# Side-chain choices in a minibinder for a MazG-like protein

The surface covered by this binder was a stretch of helices and adjoining loops on an NTP pyrophosphohydrolase MazG-like domain-containing protein. It offered aromatic and aliphatic side chains, scattered charges and exposed loop backbone. Every structure and binding outcome described here was computed, and none was measured.

Target sequence: MADLQQLIKNIEQWAEDRNLIEGSTPKKQFIKLMEEFGELCSGVAKNKPDVIKDSIGDCFVVMVILAKQNHIDSVLETISNLDSFQPVFKLDVEEIIAETVVSLGMLASELMGQNLEMPTKVDAIFGCPCVSLKLISRKYNLMLTDCVQAAWDEIKDRKGRMIDGVFVKEGDL

Starting binder, 79 residues: SKEEDNKKFNAFLEDVIKFVKKLAEDAENVPPENRVKYLQERLTLANFLYKFAENPDVIKKFEELIKLIKDLMEKYAKQ

Predicted structure:
Amino acid sequence: MADLQQLIKNIEQWAEDRNLIEGSTPKKQFIKLMEEFGELCSGVAKNKPDVIKDSIGDCFVVMVILAKQNHIDSVLETISNLDSFQPVFKLDVEEIIAETVVSLGMLASELMGQNLEMPTKVDAIFGCPCVSLKLISRKYNLMLTDCVQAAWDEIKDRKGRMIDGVFVKEGDL
Amino acid sequence: SKEEDNKKFNAFLEDVIKFVKKLAEDAENVPPENRVKYLQERLTLANFLYKFAENPDVIKKFEELIKLIKDLMEKYAKQ
């Protein structure tokens, strides 16, 4: 079974090497996260397991980039052991997605500066979407680590820089 | 097994309860004007995970955590 902790480290290094940490903003990465989350919702609505798997992995990659941009160990600490268990629970996938939207709204408020009156420990805010991706994966008999491995395999050998989720060839820089 | 996986999930939920409790108790180190909002965000986190709790002992621990956060919010709202 793939080591989720090692995949997180690989993604962090990959993003650093391609200037995605300093060369992009958390606001831009959040828009990319919403794009991938939208694809996840489309996969759920249309019952397309391959789209669901790919979207979970892609969402997780963006969460790792966001966590690195904000210097938050909560992604590593909270989710590194999430695949050590495969729970069965009553809440359905639509209910999980609805609660995920609430947590994404909290994340957006922090990243866009709309929560001007209150500092927020960003680690807690990042934890909810990561747990949601795990729980959604279980509703489709997927392992979160396998979703993330698939996303990593797709991006690891790309040349150039990823800017706002768009591959920019070295020659176009 | 399903039983072993659910035991591990309940243990994970208990660890999250402990973590959120520590964050809520740390509200005194947040600037006073921001404490209620800080606690509101922790309450939202607790309520999210509470919906997945099916074990009676875990449910009780979440209810205690939620009460603690609400009590702290009331305390700091008076300041």

The binder's first helix lay against target L82 and the loop from F85 to V88, and reached target K121 at its far end. Its second helix crossed target M106, A124 and C128 and ended near target F89, L91 and I96. Each variant was made from, and compared with, the working design, meaning the best one so far. All mutations were in the binder.

## 1. F12I + F48D

F12, in the first helix, rested against target L82 and F85, while F48, in the second, met target E99 and C128. Predicted affinity was far lower, and no reliable binding arrangement emerged. Aspartate probably suited a partly nonpolar surface poorly, but both rings were removed together, so neither loss could be blamed alone.

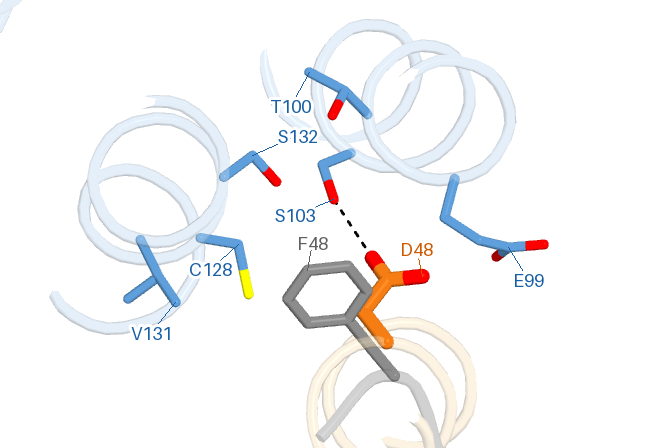
F48D near target E99, C128 and V131, with the old side chain gray, the new one orange and target residues blue. Only one of the repeated predictions is pictured each time, with dashes for its possible hydrogen bonds; a bond that most other predictions lack is treated as absent in the text.

## 2. L45V

L45, midway along the second helix, contacted target A124 and C128. The mutation was predicted to be strongly beneficial, and this variant became the working design. Valine kept both partners and added target I125. Elsewhere, binder D5 gained contact with target F85 and a hydrogen bond to the Q86 backbone, and binder F12 reached target V131. The shorter side chain may have let the helices settle closer to the target.

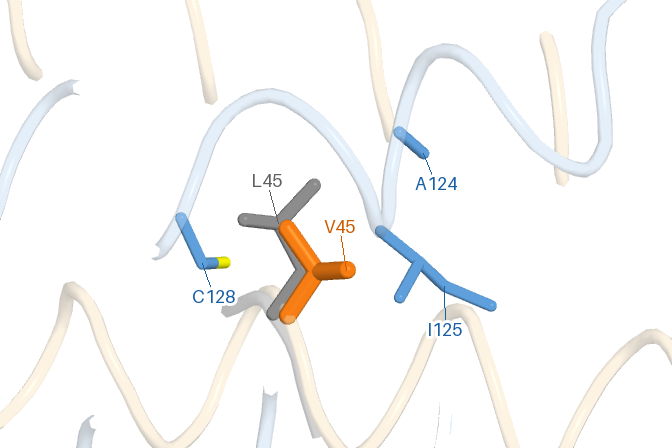
L45V beside target A124, I125 and C128.

## 3. R42Y + F48W

In the second helix, R42 lay against target K121 and hydrogen-bonded to its backbone, while F48 covered target E99, C128 and V131. The predicted effect was strongly negative. Tyrosine preserved the hydrogen bond, and tryptophan kept its neighbours and bonded to the target E99 backbone. However, the binder shifted, losing contacts with target V88, A124 and L135. Extra bulk at either position may have displaced it.

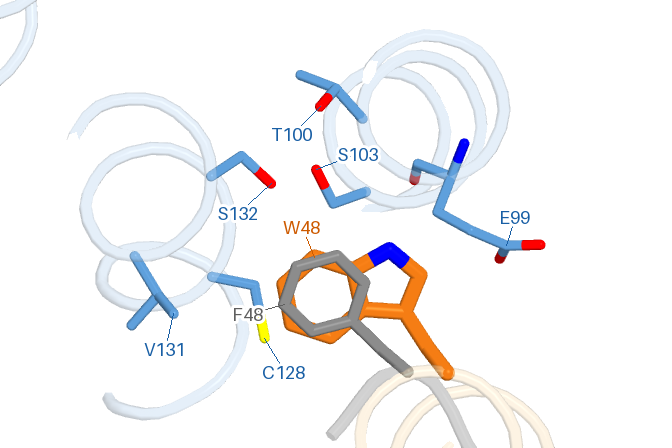
F48W facing target E99, C128 and V131.

## 4. F9M

F9, in the first helix, sat among target F85, P87 and L135. Methionine was expected to hurt severely, and the binder could no longer be placed with confidence. Because this mutation came alone, it suggested that hydrophobicity was not enough here: a flexible chain probably could not replace a flat ring against phenylalanine and proline.

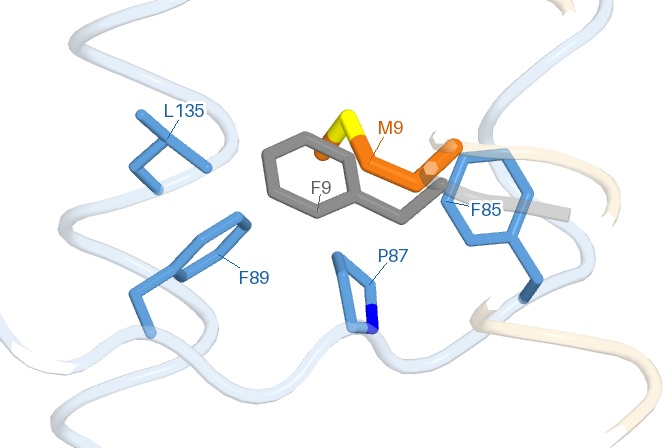
F9M among target F85, P87, F89 and L135.

## 5. D5E + Y38W

D5, early in the first helix, touched target F85 and Q86 and bonded to the Q86 backbone. Y38, in the second, met target M118 and K121. The pair was predicted to be neutral and was not kept. E5 retained the hydrogen bond but lost target F85, and W38 retained only target K121. Both positions appeared to tolerate a larger residue of similar chemistry.

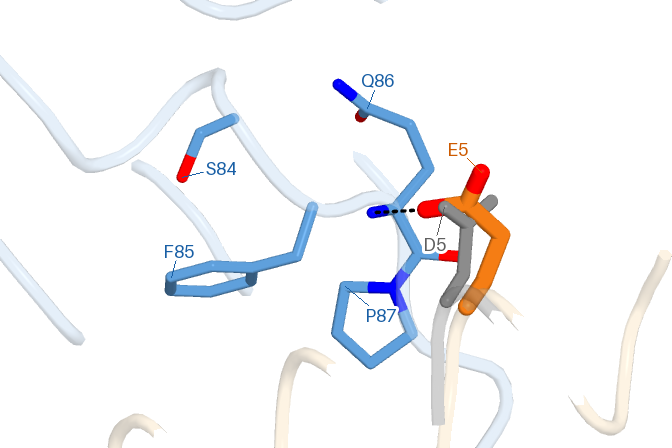
D5E alongside target F85, Q86 and P87.

## 6. N29L + Y38V

N29, at the end of the first helix, had no consistent partner, while Y38 leaned on target M118 and K121. Predicted affinity was about the same, so the working design stood. L29 remained out of contact and V38 met target L116. Binder E41 and T44 gained interactions with target I125, while binder R42 lost its hydrogen bond, changes that may have offset each other.

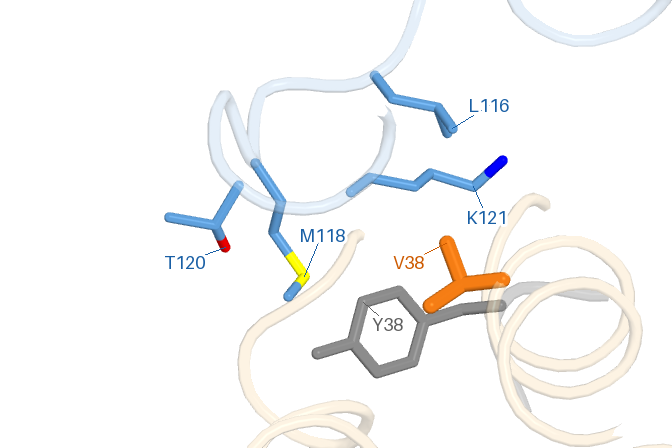
Y38V near target L116, M118 and K121.

## 7. F52Y

F52, at the end of the second helix, nestled among target F89, L91, I96 and L135. Adding a hydroxyl was predicted to be highly deleterious. Tyrosine touched the same residues, so the contacts did little to explain the drop. A plausible cause was the cost of taking a polar group out of water and into a hydrophobic pocket.

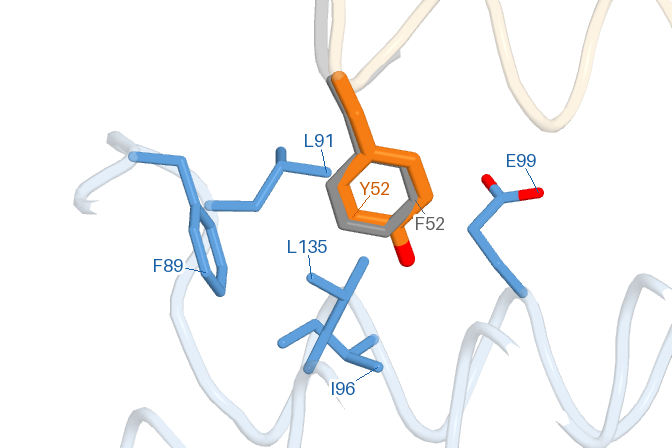
F52Y among target F89, L91, I96 and L135.

## 8. K2E + V16A

Both positions lay in the first helix, where K2 touched target V88 and V16 made no lasting target contact. Predicted affinity was higher, and both mutations entered the working design. E2 still touched target V88, and A16 stayed off the interface. Binder F9 gained target L82 and binder T44 gained target I125, although binder F12 and Y38 lost target F85 and K121, respectively. The helices may have adjusted subtly, but the contacts gave no clear explanation.

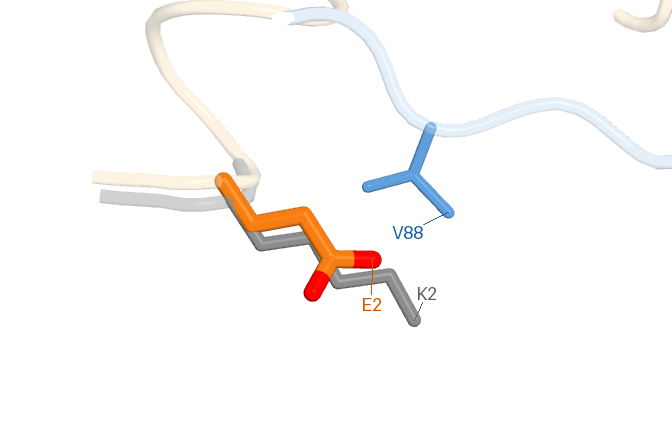
K2E next to target V88.

## 9. D5E + K8E + F52Y

D5 engaged target F85 and Q86, K8 touched target F85 from the next helical turn, and F52 occupied its hydrophobic pocket. Together the mutations had a large negative predicted effect. E5 lost the backbone hydrogen bond, E8 kept its partner, and Y52 held target L91 and L135 but lost F89 and I96. F52Y was the likeliest cause, given its earlier result alone.

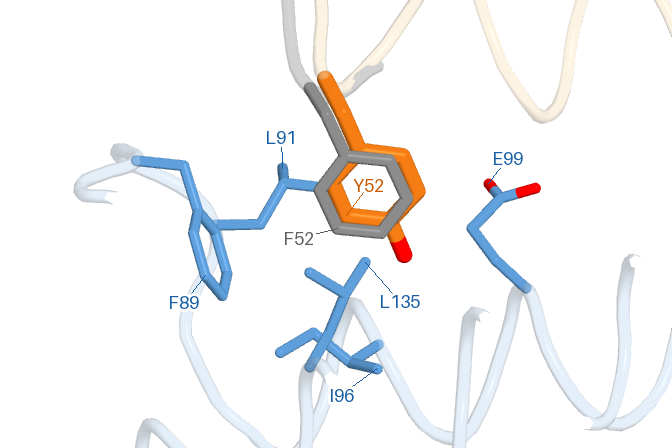
F52Y with target F89, L91, I96 and L135 around it.

## 10. K8M + L23V + E41V

In the first helix, K8 met target F85 and L23 grazed target A124. E41, in the second, lay against target M106 and the similarly charged E110. The combination was predicted to be neutral and was set aside. M8 kept its contact, V23 had no stable partner, and V41 touched target M106, E110 and I125. Any relief from charge repulsion was apparently small or cancelled by the other changes.

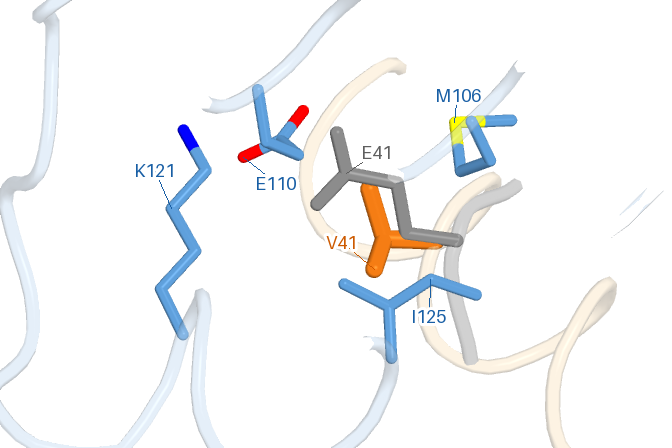
E41V near target M106, E110 and I125.

## 11. Y38W + K51G

Y38 touched target M118, and K51, late in the second helix, lay along target E99 and formed a salt bridge with it. This variant's predicted affinity was much lower. W38 had no persistent contact, and G51 only brushed target L91. Since Y38W had been tolerated in variant 5, suspicion fell on glycine, which removes side-chain packing and tends to destabilize helices.

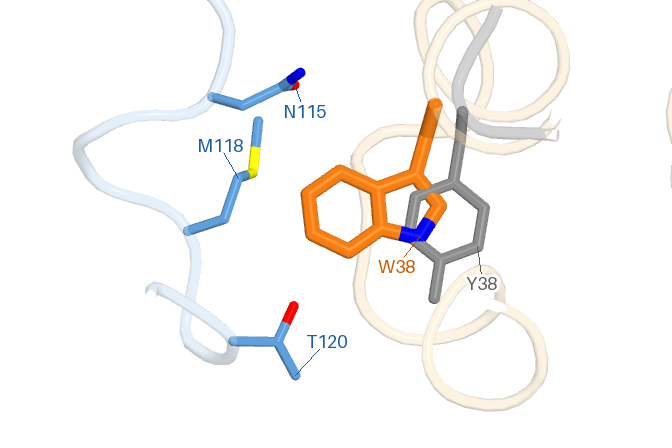
Y38W near target N115, M118 and T120.

## 12. D5E + F48W + K51G

D5 bonded to the target Q86 backbone, F48 covered target E99, C128 and V131, and K51 paired with target E99. The set was expected to hurt greatly, and it yielded no trustworthy model of the complex. F48W and K51G had each appeared in an unfavorable variant already. Crowding and a loosened helix might both have contributed.

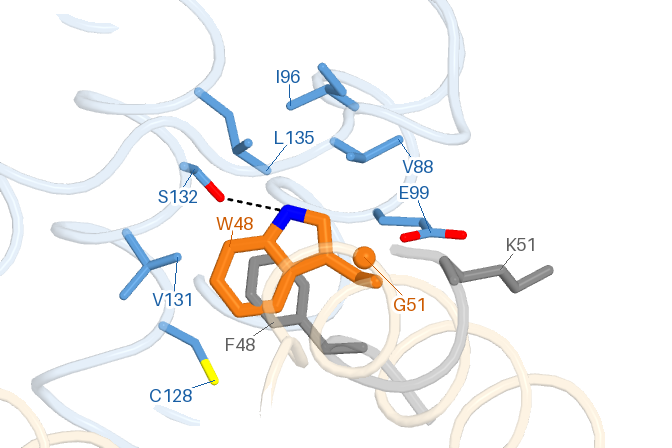
F48W and K51G near target I96, E99, C128 and V131.

## 13. D5R + Y38W + F48W

D5 sat by target F85 and Q86, Y38 by target M118, and F48 by target E99, C128 and V131. Predicted affinity fell sharply, and the binder adopted a different orientation. R5 skimmed target E117, W38 took over target F85, P87, F89 and L135, and W48 moved to target V75, D123, A124 and G127. These new contacts probably reflected loss of the original fit, though no single mutation could be held responsible.

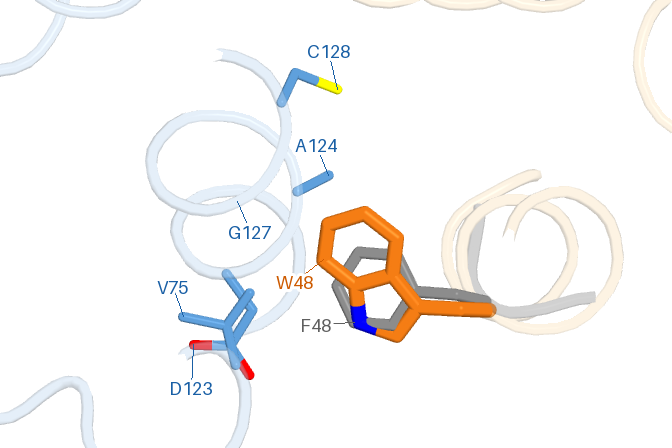
F48W near target V75, D123, A124 and G127, with the old binder overlaid on the new pose.

## 14. K8L + F52R

K8 rested on target F85, and F52 was surrounded by target F89, L91, I96 and L135. The pair was predicted to be strongly deleterious, leaving the binder's position uncertain. Burying arginine's charge in that nonpolar pocket was the more likely problem, since another hydrophobic residue at binder position 8 had been tolerated in variant 10.

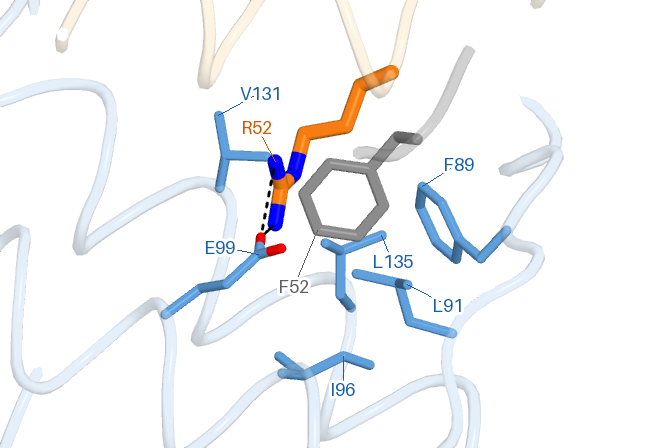
F52R amid target F89, L91, I96 and L135.

## 15. F52M

Here the F52 ring, in the same pocket, was exchanged for a flexible nonpolar chain. Predicted affinity was lower. M52 reached target L91 and L135 but not F89 or I96, and binder F9 lost target L82. The penalty was milder than with tyrosine, suggesting that methionine matched the pocket's chemistry while filling it less well than phenylalanine.

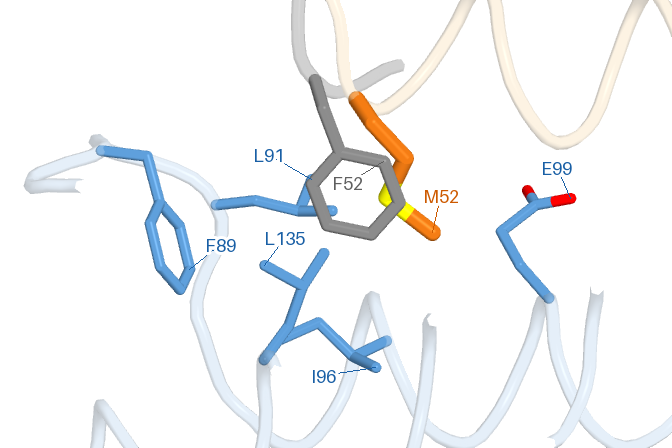
F52M beside target F89, L91, I96 and L135.

## 16. L23T + R42I + N47K

L23 made only glancing contact with target A124, as R42 by now did with target T120 and K121. N47, in the second helix, had no regular partner. The predicted effect was positive, and all three mutations were carried forward. T23 settled against target T120 and K121, I42 met target K121, and K47 stayed clear. Binder F19 gained target T120 and D123, and binder Y38 regained target K121, although some contacts elsewhere lapsed. Closer packing around this target helix may have helped, but the individual contributions were not separated.

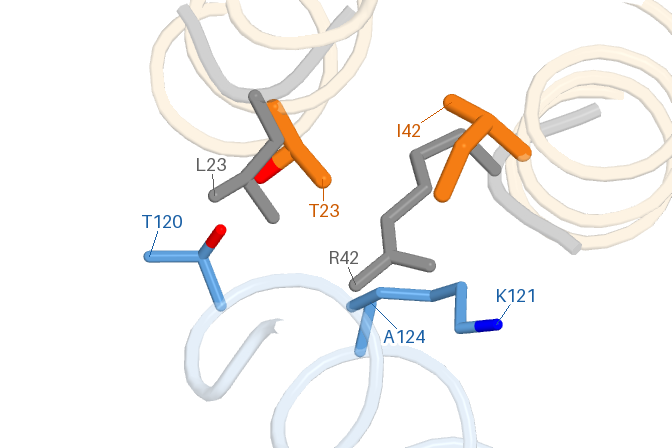
R42I and L23T around target T120, K121 and A124.

## 17. K51M

In the new working design, K51 formed salt bridges with target E95 and E99. Methionine was expected neither to help nor to hurt, and it was not adopted. M51 lay against target L91 and E99, so nonpolar packing apparently compensated for the lost charge pairs. Taken with the glycine variants, this suggested that a long, helix-friendly side chain mattered more than charge.

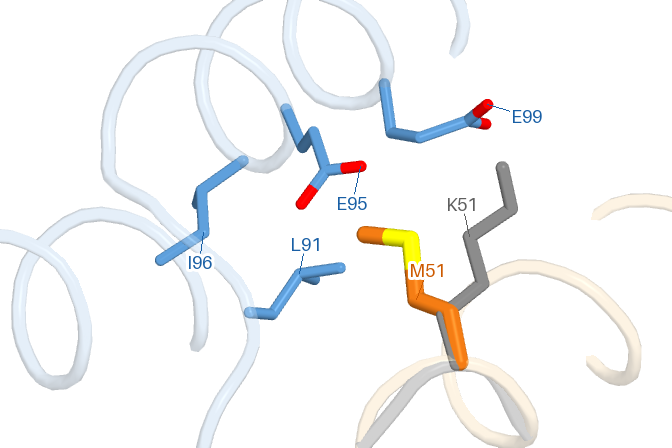
K51M near target L91, E95 and E99.

## 18. E2K

This mutation restored the original lysine where E2 touched target V88. It was predicted to be neutral, and glutamate stayed. K2 made the same contact, while binder E41 and V45 lost target I125. The indifference to charge hinted that V16A had driven the gain in variant 8, although that mutation was never tested alone.

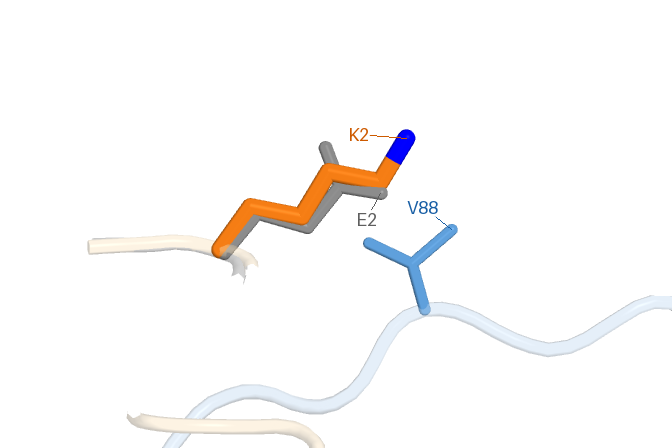
E2K beside target V88.

## The final design and what the target favors

Variant 16 was the best overall, carrying K2E + V16A + L23T + R42I + L45V + N47K. Its predicted affinity was far higher than that of the starting binder, and its interface was modelled with confidence.

Final sequence: SEEEDNKKFNAFLEDAIKFVKKTAEDAENVPPENRVKYLQEILTVAKFLYKFAENPDVIKKFEELIKLIKDLMEKYAKQ

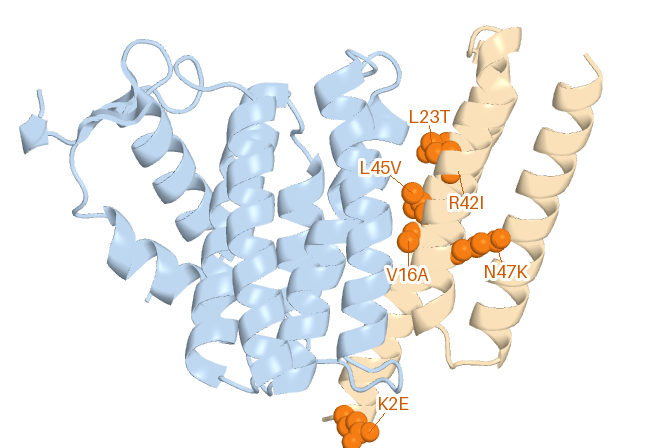
The whole final complex, with the target pale blue, the binder pale orange and side chains that differ from the start as orange spheres.

The predictions favored a hydrophobic interface with closely matched shapes. The clearest preferences were binder F9 against target F85, P87 and L135, binder F52 in the pocket of target F89, L91, I96 and L135, and valine over leucine at binder position 45, facing target A124, I125 and C128. Phenylalanine also appeared preferable at binder position 48, although it was only ever changed alongside other residues.

Around this core, the predictions favored a long side chain such as lysine or methionine at binder position 51 and, as part of a combined change, compact T23 and I42 near target K121. Binder D5, N6 and E54 supplied hydrogen bonds to the target's loop backbone, while binder positions 2, 8, 38 and 41 accepted some variety. The results argued against polar or charged groups at position 52, methionine in place of either F9 or F52, aspartate or tryptophan at 48, and glycine at 51.